The surface this binder covers is mostly helical, a patch of isoleucine, leucine, methionine and phenylalanine side chains accompanied by many glutamates and aspartates. It belongs to a TsetseEP domain-containing protein from Drosophila, and the binder is a nanobody of 122 residues.

Target sequence: MWRLVLLLSILQSAYTNPITPCEKLHTVMVLEITAFTKKALNEGVELLQRVIDNAELLELSDIDRIMLEQFAEFIESRRHAVDSEELSDLLEELVELLDLEDVSQELDECENPVAKLLRQYGFDTFEKNLEKQLRTFIERTEYHVEAYLKRQYAKDSEMPTWFTEFQKENDIERKYLMFLEVLENIDC

Starting nanobody sequence: QVQLVESGGGLVQAGASLRLSCAASGSGVNSRFGLLGWYRQAPGKQRELVAAIRVGNGRTNYADSVKGRFTISRDRAKNMVYLQMNSLKPEDTAVYYCNFADLPVFDFKESWGQGTQVTVSS

Co-folded model of the target and the binder:
Amino acid sequence: MWRLVLLLSILQSAYTNPITPCEKLHTVMVLEITAFTKKALNEGVELLQRVIDNAELLELSDIDRIMLEQFAEFIESRRHAVDSEELSDLLEELVELLDLEDVSQELDECENPVAKLLRQYGFDTFEKNLEKQLRTFIERTEYHVEAYLKRQYAKDSEMPTWFTEFQKENDIERKYLMFLEVLENIDC
Amino acid sequence: QVQLVESGGGLVQAGASLRLSCAASGSGVNSRFGLLGWYRQAPGKQRELVAAIRVGNGRTNYADSVKGRFTISRDRAKNMVYLQMNSLKPEDTAVYYCNFADLPVFDFKESWGQGTQVTVSS
């Protein structure tokens, strides 16, 4: 929905009005977050599928089987997701399912069999790739916003102040949240 | 800290019906990956899952031995979980435990009720 609605708005504006620099930045920001989200989700689906494929011969508890059913349902949900809101909701679901925000780690406790399979079939690589993709997304965002601000297109907007605070932030997950917030509040 | 209190156990004849209730309350009981369920343990046997219902989407899972006879349901407004047990058999005799599990894969957590006795005589 977001990508399609945004693309239709851009095309309609081109037929009636020139696209403004603000609208161009907004389009780029939407495209960048959508590309990051799709890549993160697709790599997540591949990991979950590897776990499902390699769990079939194991003697699993009923709880472990229900966890694998949750993986299969997530994969199916990804297959049917189309618009950016659906994709964003799925990314939030994946983060919760795999506890990606929790760094406190009880990882040294007895891990359940599904968690062991996740680690065996590439969870650590998935996490490293996700962090790398997030850093790349942040770097591309900074490039685009900086280029926009240098052309003095940010008249009476809050973009320069926001960008200063964005650059000061060192936590890439907090920078991601700052991006989502400004994206919702852009007024062109 | 989910708290669970079972009720509704008792002695019944084979072929009868019984409904177990579980009051399920506390922080996290409505978690997206929460699972509410019933386990049972017969004397000398291991505890086994009987039926479960997912908090986030309402999907259910049943042990093969009870499919078609038992139905799990949840009343979210009343914080109640029910197990309707029909066509009871002597083999269903056990202590039945209400259970909550939160199923994020790397942070699994469980809470248990104290159990309610179900006895099915022939």
């Amino acid at each position: 929905m977001w990508r399609l609605v945004l693309l239709l708005s851009i095309l309609q504006s081109a037929y009636t009005n020139p696209i403004t620099p603000c609208e161009k930045l907004h389009t780029v920001m939407v495209l960048e977050i959508t590309a990051f989200t799709k890549k993160a989700l697709n790599e997540g689906v591949e990991l979950l599928q590897r776990v499902i494929d390699n769990a079939e011969l194991l003697e699993l508890s009923d709880i472990d089987r229900i966890m694998l059913e949750q993986f299969a349902e997530f994969i199916e949900s990804r297959r049917h997701a189309v618009d950016s809101e659906e994709l964003s909701d799925l990314l939030e679901e994946l983060v919760e399912l795999l506890d990606l925000e929790d760094v406190s780690q009880e990882l040294d406790e007895c891990e359940n069999p599904v968690a062991k399979l996740l680690r065996q079939y590439g969870f650590d690589t998935f996490e490293k790739n996700l962090e790398k993709q997030l850093r790349t997304f942040i770097e591309r965002t900074e490039y685009h916003v900086e280029a926009y601000l240098k052309r003095q297109y940010a008249k009476d907007s809050e973009m320069p102040t926001w960008f200063t605070e964005f650059q000061k932030e060192n936590d890439i997950e907090r920078k991601y949240l700052m991006f989502l917030e400004v994206l919702e509040n852009i007024d062109c | 800290q989910v708290q669970l209190v079972e009720s509704g156990g008792g002695l019944v004849q084979a072929g009868a019906s019984l409904r177990l209730s579980c009051a399920a309350s506390g922080s996290g009981v409505n978690s997206r990956f929460g699972l509410l369920g019933w386990y049972r343990q017969a004397p000398g046997k291991q505890r086994e899952l009987v039926a479960a219902i997912r908090v986030g989407n309402g999907r259910t899972n049943y042990a093969d031995s009870v499919k078609g006879r038992f139905t799990i349901s949840r009343d979210r407004a009343k914080n109640m979980v029910y197990l309707q047990m029909n066509s009871l058999k002597p083999e269903d005799t056990a202590v039945y435990y209400c259970n909550f599990a939160d199923l994020p894969v790397f942070d699994f957590k469980e809470s248990w009720g104290q159990g309610t006795q179900v006895t099915v005589s022939s």

Every structure and binding outcome here comes from computation, not experiment. Residues are numbered sequentially along each chain, with no antibody scheme applied.

In the starting model, the binder's CDR3 loop lays Leu103, Val105 and Phe106 against nonpolar target residues, including Met67, Phe71, Leu118 and Phe123. CDR1 reaches the target's Ile66, Glu93, Glu96 and Leu97, while CDR2 arginines pair with its Glu69 and Glu73. Each mutant is made from, and compared with, the reference, meaning the best design so far.

Looking at F33H, the predicted verdict on binding is unfavorable. In CDR1, Phe33 rests against the target's Glu96 and Leu97. Histidine keeps both contacts and adds a hydrogen bond to the target's Gln70. The new bond apparently does not make up for placing a smaller, more polar ring against leucine.

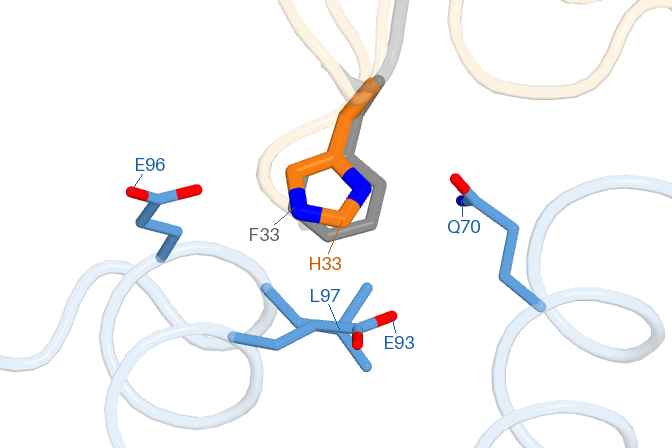
F33H, with the old side chain in gray, the new one in orange, and target residues Gln70, Glu93, Glu96 and Leu97 in blue. Throughout, dashed lines are the polar contacts of just the one model drawn; the text goes by what most predictions agree on, which may be fewer bonds.

The A52K mutant is predicted to bind the target far worse. Ala52 in CDR2 has no steady contact with the target, and with lysine there the complex cannot be modelled reliably. No specific contact can be blamed, though a long, charged side chain may be hard to accommodate near the target's Ile66.

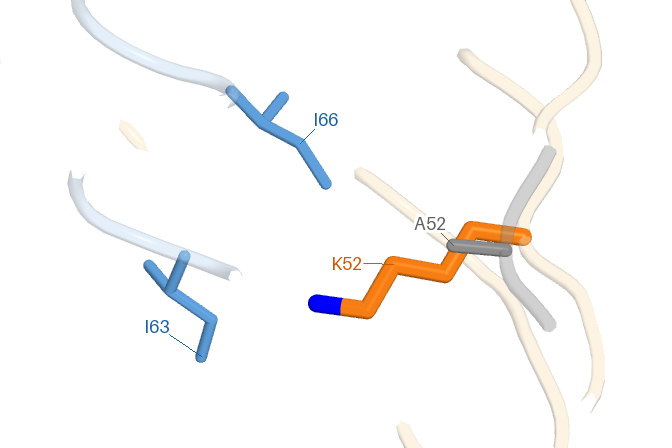
A52K beside target residues Ile63 and Ile66.

Modelled in complex with the target, the V105L mutant is seemingly a weaker binder. Val105 in CDR3 nestles among the target's Phe71, Val114, Ala115 and Leu118. Leucine keeps most of these and reaches the target's Met67 and Leu98, but gives up Ala115 and a main-chain hydrogen bond with Leu97. The larger side chain probably seats the loop less well.

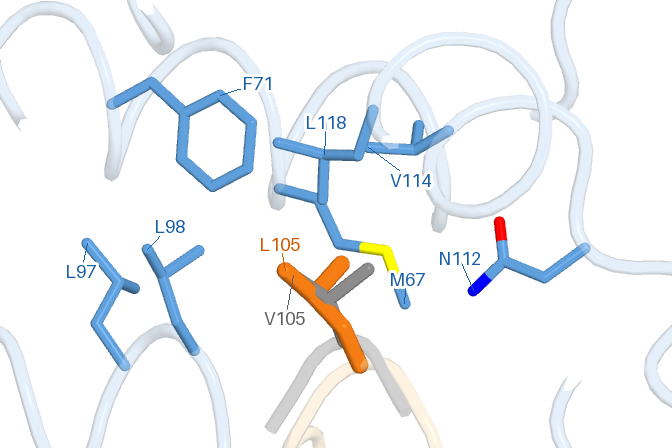
V105L among target residues Met67, Phe71, Leu97, Leu98, Val114 and Leu118.

According to the prediction, L35Y makes the binder worse at holding the target. Leu35 in CDR1 lies against the target's Ile66. Tyrosine retains that contact and also touches and hydrogen-bonds to the target's Gln70, while the binder's Arg54 loses its salt bridge to Glu69. Making room for the ring may cost more than the added bond returns.

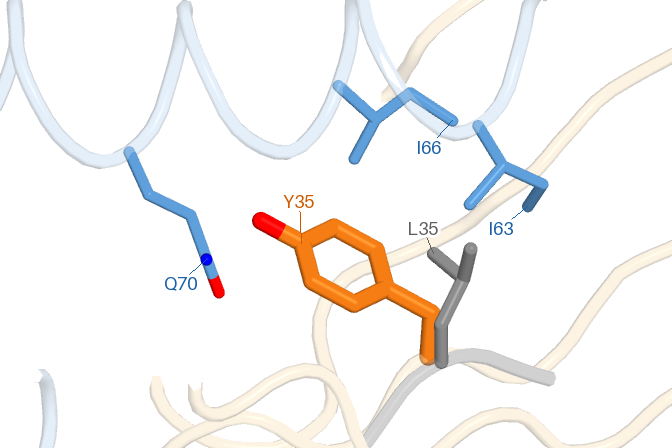
L35Y with target residues Ile63, Ile66 and Gln70.

With F108Q in place, the binder is expected to bind the target better. Phe108 in CDR3 only grazes the target's Ile63, Met67 and Asn112. Glutamine settles against Met67, and the binder's Leu103 gains contact with Ile63. A flexible, polar side chain may suit this spot better than a ring that was scarcely engaged. This mutant becomes the reference.

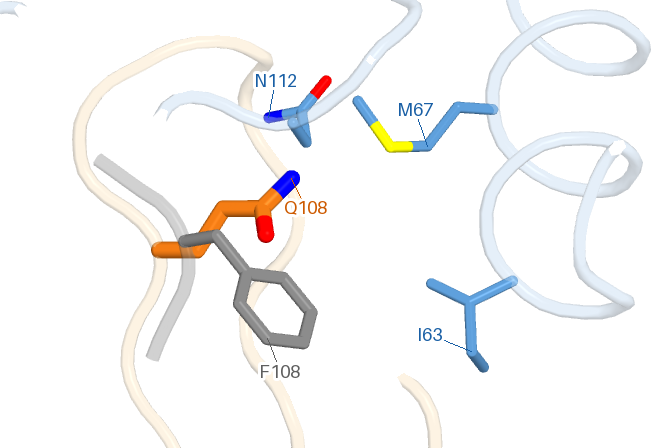
F108Q with target residues Ile63, Met67 and Asn112.

The replacement P104R is computed to stabilize binding. Pro104 in CDR3 touches the target's Leu97, whereas arginine lies along its Glu96. Elsewhere, the binder's Phe33 gains contact with Gln70 and its Gln108 hydrogen-bonds to Asn112, although its Arg32 and Arg54 lose contacts. The new arginine forms no salt bridge, so the benefit may come from a freer backbone or a general attraction to the acidic surface. P104R joins F108Q in the reference.

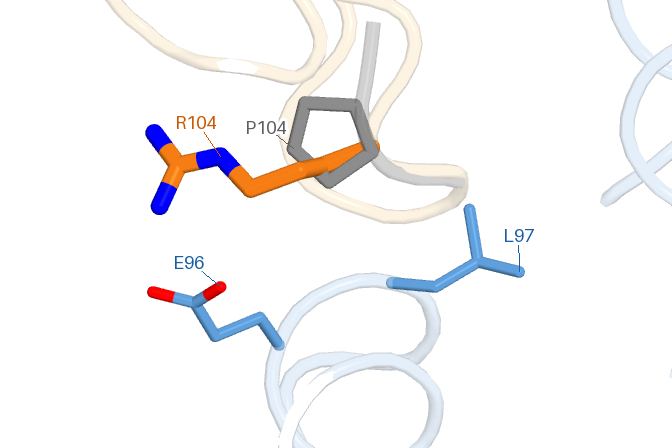
P104R beside target residues Glu96 and Leu97.

For G56R, the computed verdict is neutral. Gly56 in CDR2 makes no lasting target contact, and arginine reaches out to form a salt bridge with the target's Glu93. CDR3 gains some packing, but the binder's Asn61 and Gln108 lose their hydrogen bonds to Glu69 and Asn112. Gains and losses seem to cancel, and glycine stays.

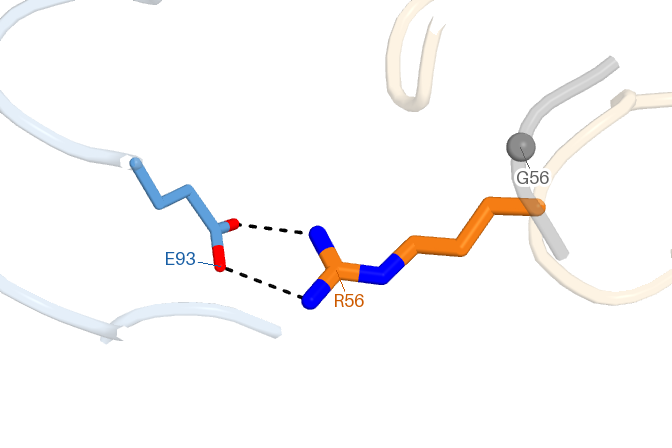
G56R with target residue Glu93.

As for the Q108P mutant, it is predicted to bind worse. The binder's Gln108 touches the target's Met67 and Asn112 and hydrogen-bonds to the latter. Proline keeps only Met67, and the binder's Phe33 loses touch with Gln70. These losses, or proline's restricted backbone, may matter in the loop as it now stands.

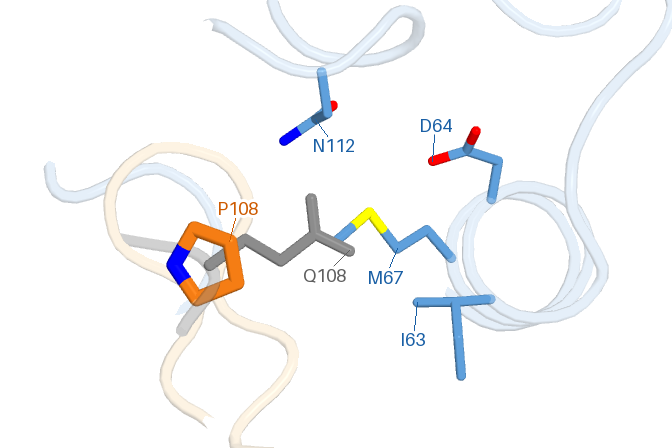
Q108P with target residues Ile63, Asp64, Met67 and Asn112.

In the modelled complex, the F33Y mutant appears to be a weaker binder. Tyrosine preserves packing against the target's Glu96 and Leu97 and hydrogen-bonds to the backbone of Glu93, but sheds phenylalanine's packing against Gln70 and Glu93. The binder's Leu103 also loses its backbone hydrogen bond to Gln70. As with histidine, a more polar ring gains a bond yet fares worse, suggesting that the site prefers plain hydrocarbon.

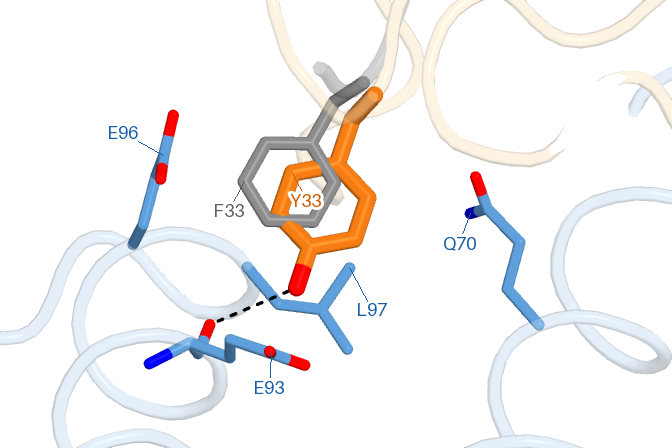
F33Y with target residues Gln70, Glu93, Glu96 and Leu97.

By the prediction, V105P leaves the binder better at holding the target. Proline keeps valine's contacts with the target's Phe71, Val114, Ala115 and Leu118, along with the backbone hydrogen bond to Asn112. It gives up packing against Leu97 and Leu98 and, having no amide hydrogen, the main-chain bond with Leu97. However, its CDR3 neighbors Leu103, Arg104 and Phe106 gain contacts with the target's Ile66, Leu97 and Gln105, respectively. The compact ring plausibly fits where leucine was too bulky and holds the loop in a useful shape. The reference now carries V105P too.

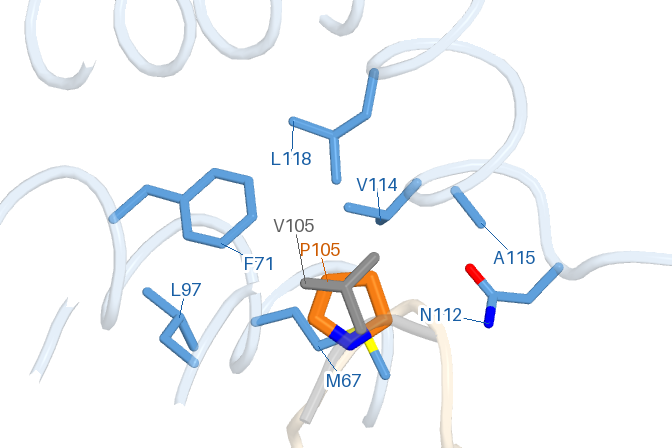
V105P among target residues Phe71, Leu97, Asn112, Val114, Ala115 and Leu118.

With R54T in place, predicted binding is about the same. Arg54 in CDR2 leans on the target's Gln70 and pairs with Glu73, while threonine makes no steady contact. The binder's Asn61 loses its hydrogen bond to Glu69, but its Arg32 and Arg59 gain salt bridges to Glu93 and Glu69, which may compensate. The reference keeps Arg54.

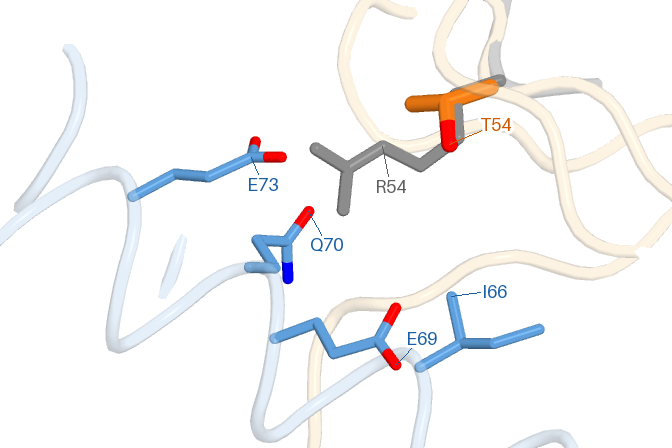
R54T with target residues Ile66, Glu69, Gln70 and Glu73.

The replacement F33R is computed to be strongly destabilizing for binding. Arginine hydrogen-bonds to the backbone of the target's Glu96 but forfeits the ring's packing against Glu93, Glu96 and Leu97. In CDR3, Leu103 loses its hold on the target's Ile66 and its backbone bond to Gln70, while Arg104 trades Leu97 for a salt bridge with the target's Asp102. Despite the acidic surroundings, position 33 seems to need a nonpolar face more than a positive charge.

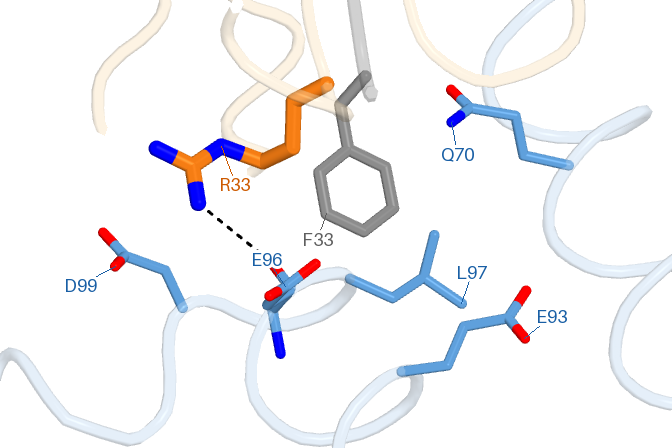
F33R with target residues Gln70, Glu93, Glu96, Leu97 and Asp99.

Looking at Q108Y, the predicted verdict is neutral. Tyrosine keeps glutamine's contact with the target's Met67 and exchanges Asn112, hydrogen bond included, for packing against Ile63. The binder's Leu103 slips off Ile66. The trade appears even, and glutamine stays.

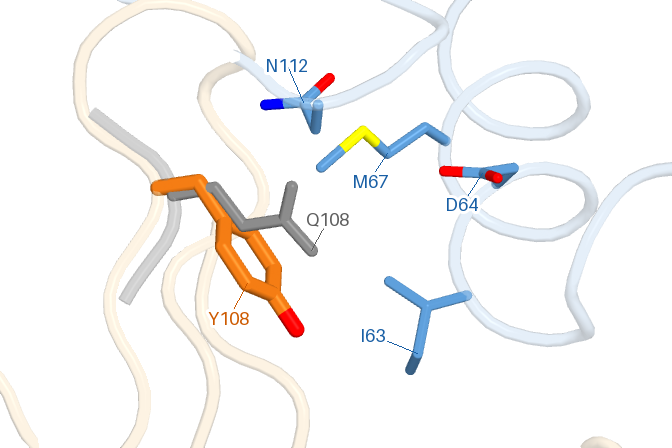
Q108Y with target residues Ile63, Asp64, Met67 and Asn112.

The Q108R mutant is expected to bind about as well as the reference. Arginine also leaves the target's Asn112, lying against Ile63 and Met67 and forming a salt bridge with Asp64, while the binder's Phe106 loses contact with Gln105. The charge pair brings no net gain, perhaps because water competes for both partners, and the replacement is not kept.

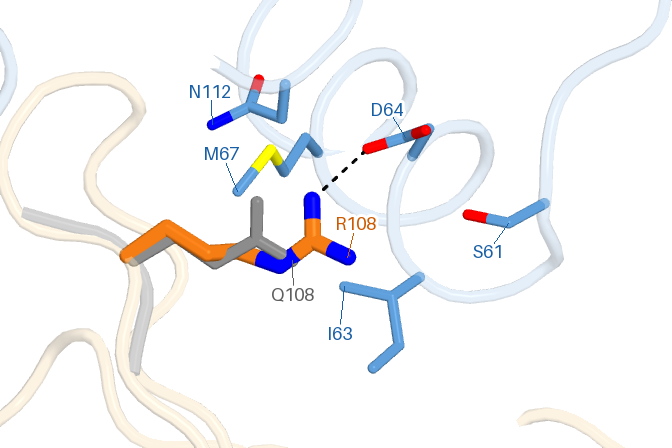
Q108R with target residues Ser61, Ile63, Asp64, Met67 and Asn112.

Modelled with the target, the A52I mutant seems no different as a binder. Alanine only brushes the target's Ile66, and isoleucine makes fuller contact. In exchange, the binder's Asn61 loses both Ile66 and its hydrogen bond to Glu69, and its Arg59 loses packing against Glu73. Nonpolar bulk appears tolerable where lysine was not, but may simply displace a neighbor. Alanine stays.

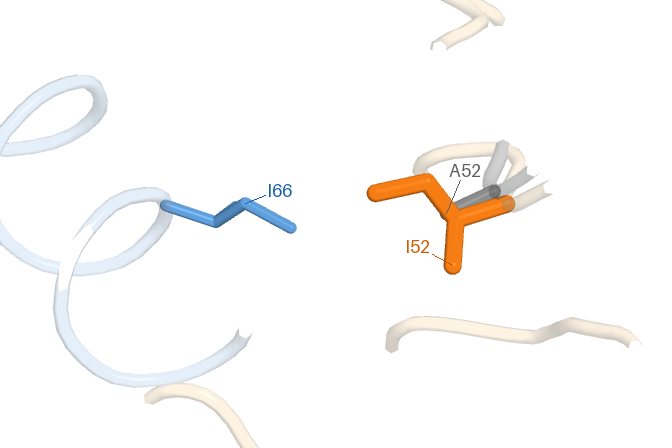
A52I beside target residue Ile66.

According to the prediction, R104P makes the binder far worse at holding the target. Arg104 now rests on the target's Leu97, whereas the restored proline hardly reaches Glu96 or Leu97. The binder's Leu103 loses its backbone bond to Gln70 and its Phe106 loses Leu98, and new salt bridges from its Arg32 and Arg54 do not rescue the mutant. Consecutive prolines at 104 and 105 probably constrain CDR3 too tightly.

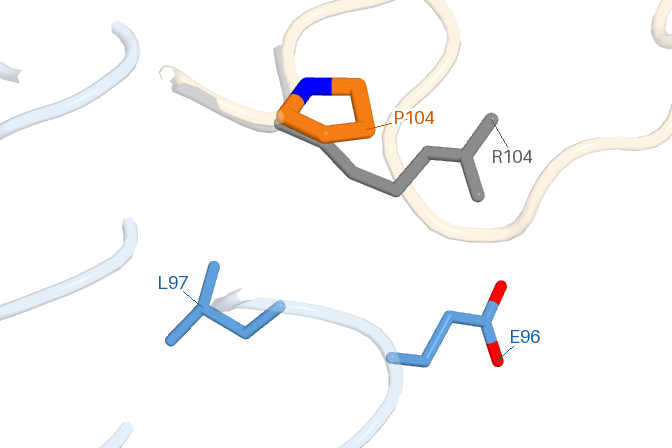
R104P beside target residues Glu96 and Leu97.

With R54K in place, the modelled binder plausibly binds just as well. Lysine preserves the salt bridge with the target's Glu73 but not the contact with Gln70, and the binder's Arg32 gains a salt bridge to Glu93. Together with the threonine result, this suggests that position 54 is undemanding. The reference is unchanged.

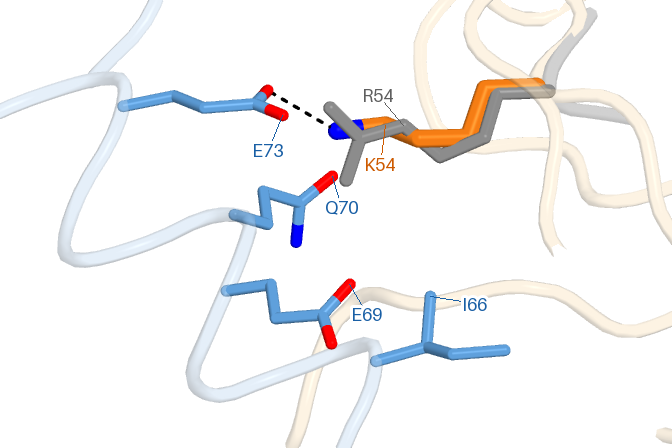
R54K with target residues Ile66, Glu69, Gln70 and Glu73.

The replacement Q108P, now made alongside Pro105, is computed to be neutral for binding and is not kept. Proline loses glutamine's contact with the target's Met67 and its hydrogen bond to Asn112, which it only skims. The binder's Phe106 loses Gln105, while its Arg32 pairs with Glu93. The same replacement was unfavorable with Val105 present, so its cost apparently depends on the rest of the loop, though the contacts do not show why.

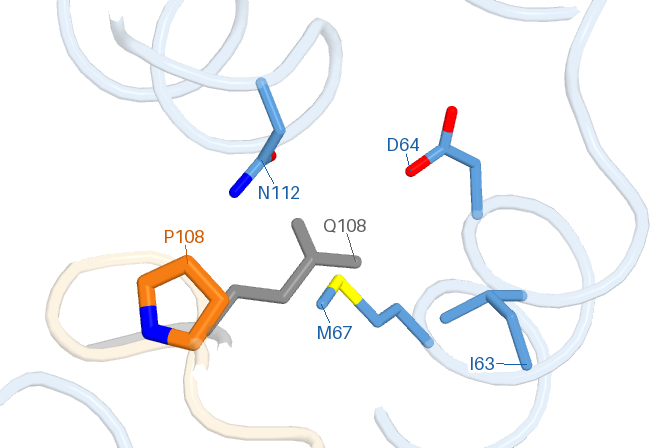
Q108P with target residues Ile63, Asp64, Met67 and Asn112.

The best design overall carries P104R, V105P and F108Q, all in CDR3. It is predicted to bind far better than the starting nanobody, and its interface is modelled with confidence.

Final sequence: QVQLVESGGGLVQAGASLRLSCAASGSGVNSRFGLLGWYRQAPGKQRELVAAIRVGNGRTNYADSVKGRFTISRDRAKNMVYLQMNSLKPEDTAVYYCNFADLRPFDQKESWGQGTQVTVSS

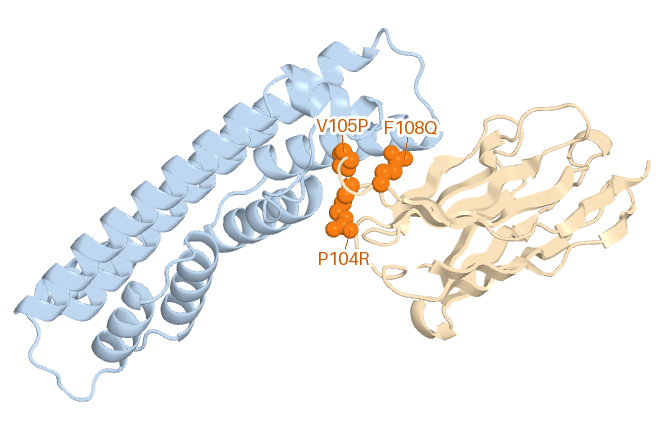
The whole final complex, with the target in pale blue, the binder in pale orange, and side chains that differ from the start as orange spheres.

Against this target, the predictions favor a well-seated CDR3 on the nonpolar patch. The binder's Leu103 covers the target's Ile66, Met67 and Gln70, and its Phe106 reaches Leu98, Ala115, Leu118 and Phe123, although neither position was varied. Between them, arginine is preferred to proline at 104, and compact proline to valine or leucine at 105. Glutamine improves on phenylalanine at 108, but with Pro105 present, tyrosine, arginine and proline serve about equally. In CDR1, the models favor phenylalanine at 33 against the target's Leu97, and leucine at 35 against its Ile66.

The binder's Arg32, Arg54 and Arg59 meet the surrounding glutamates, yet Arg54 is replaceable, and extra salt bridges from 56 or 108 bring no predicted gain. The predictions disfavor polar or charged side chains at 33, tyrosine at 35, lysine at 52, proline at 104 and leucine at 105. On this surface, an added hydrogen bond or charge pair appears to count for less than preserving nonpolar packing and the shape of the loop that delivers it.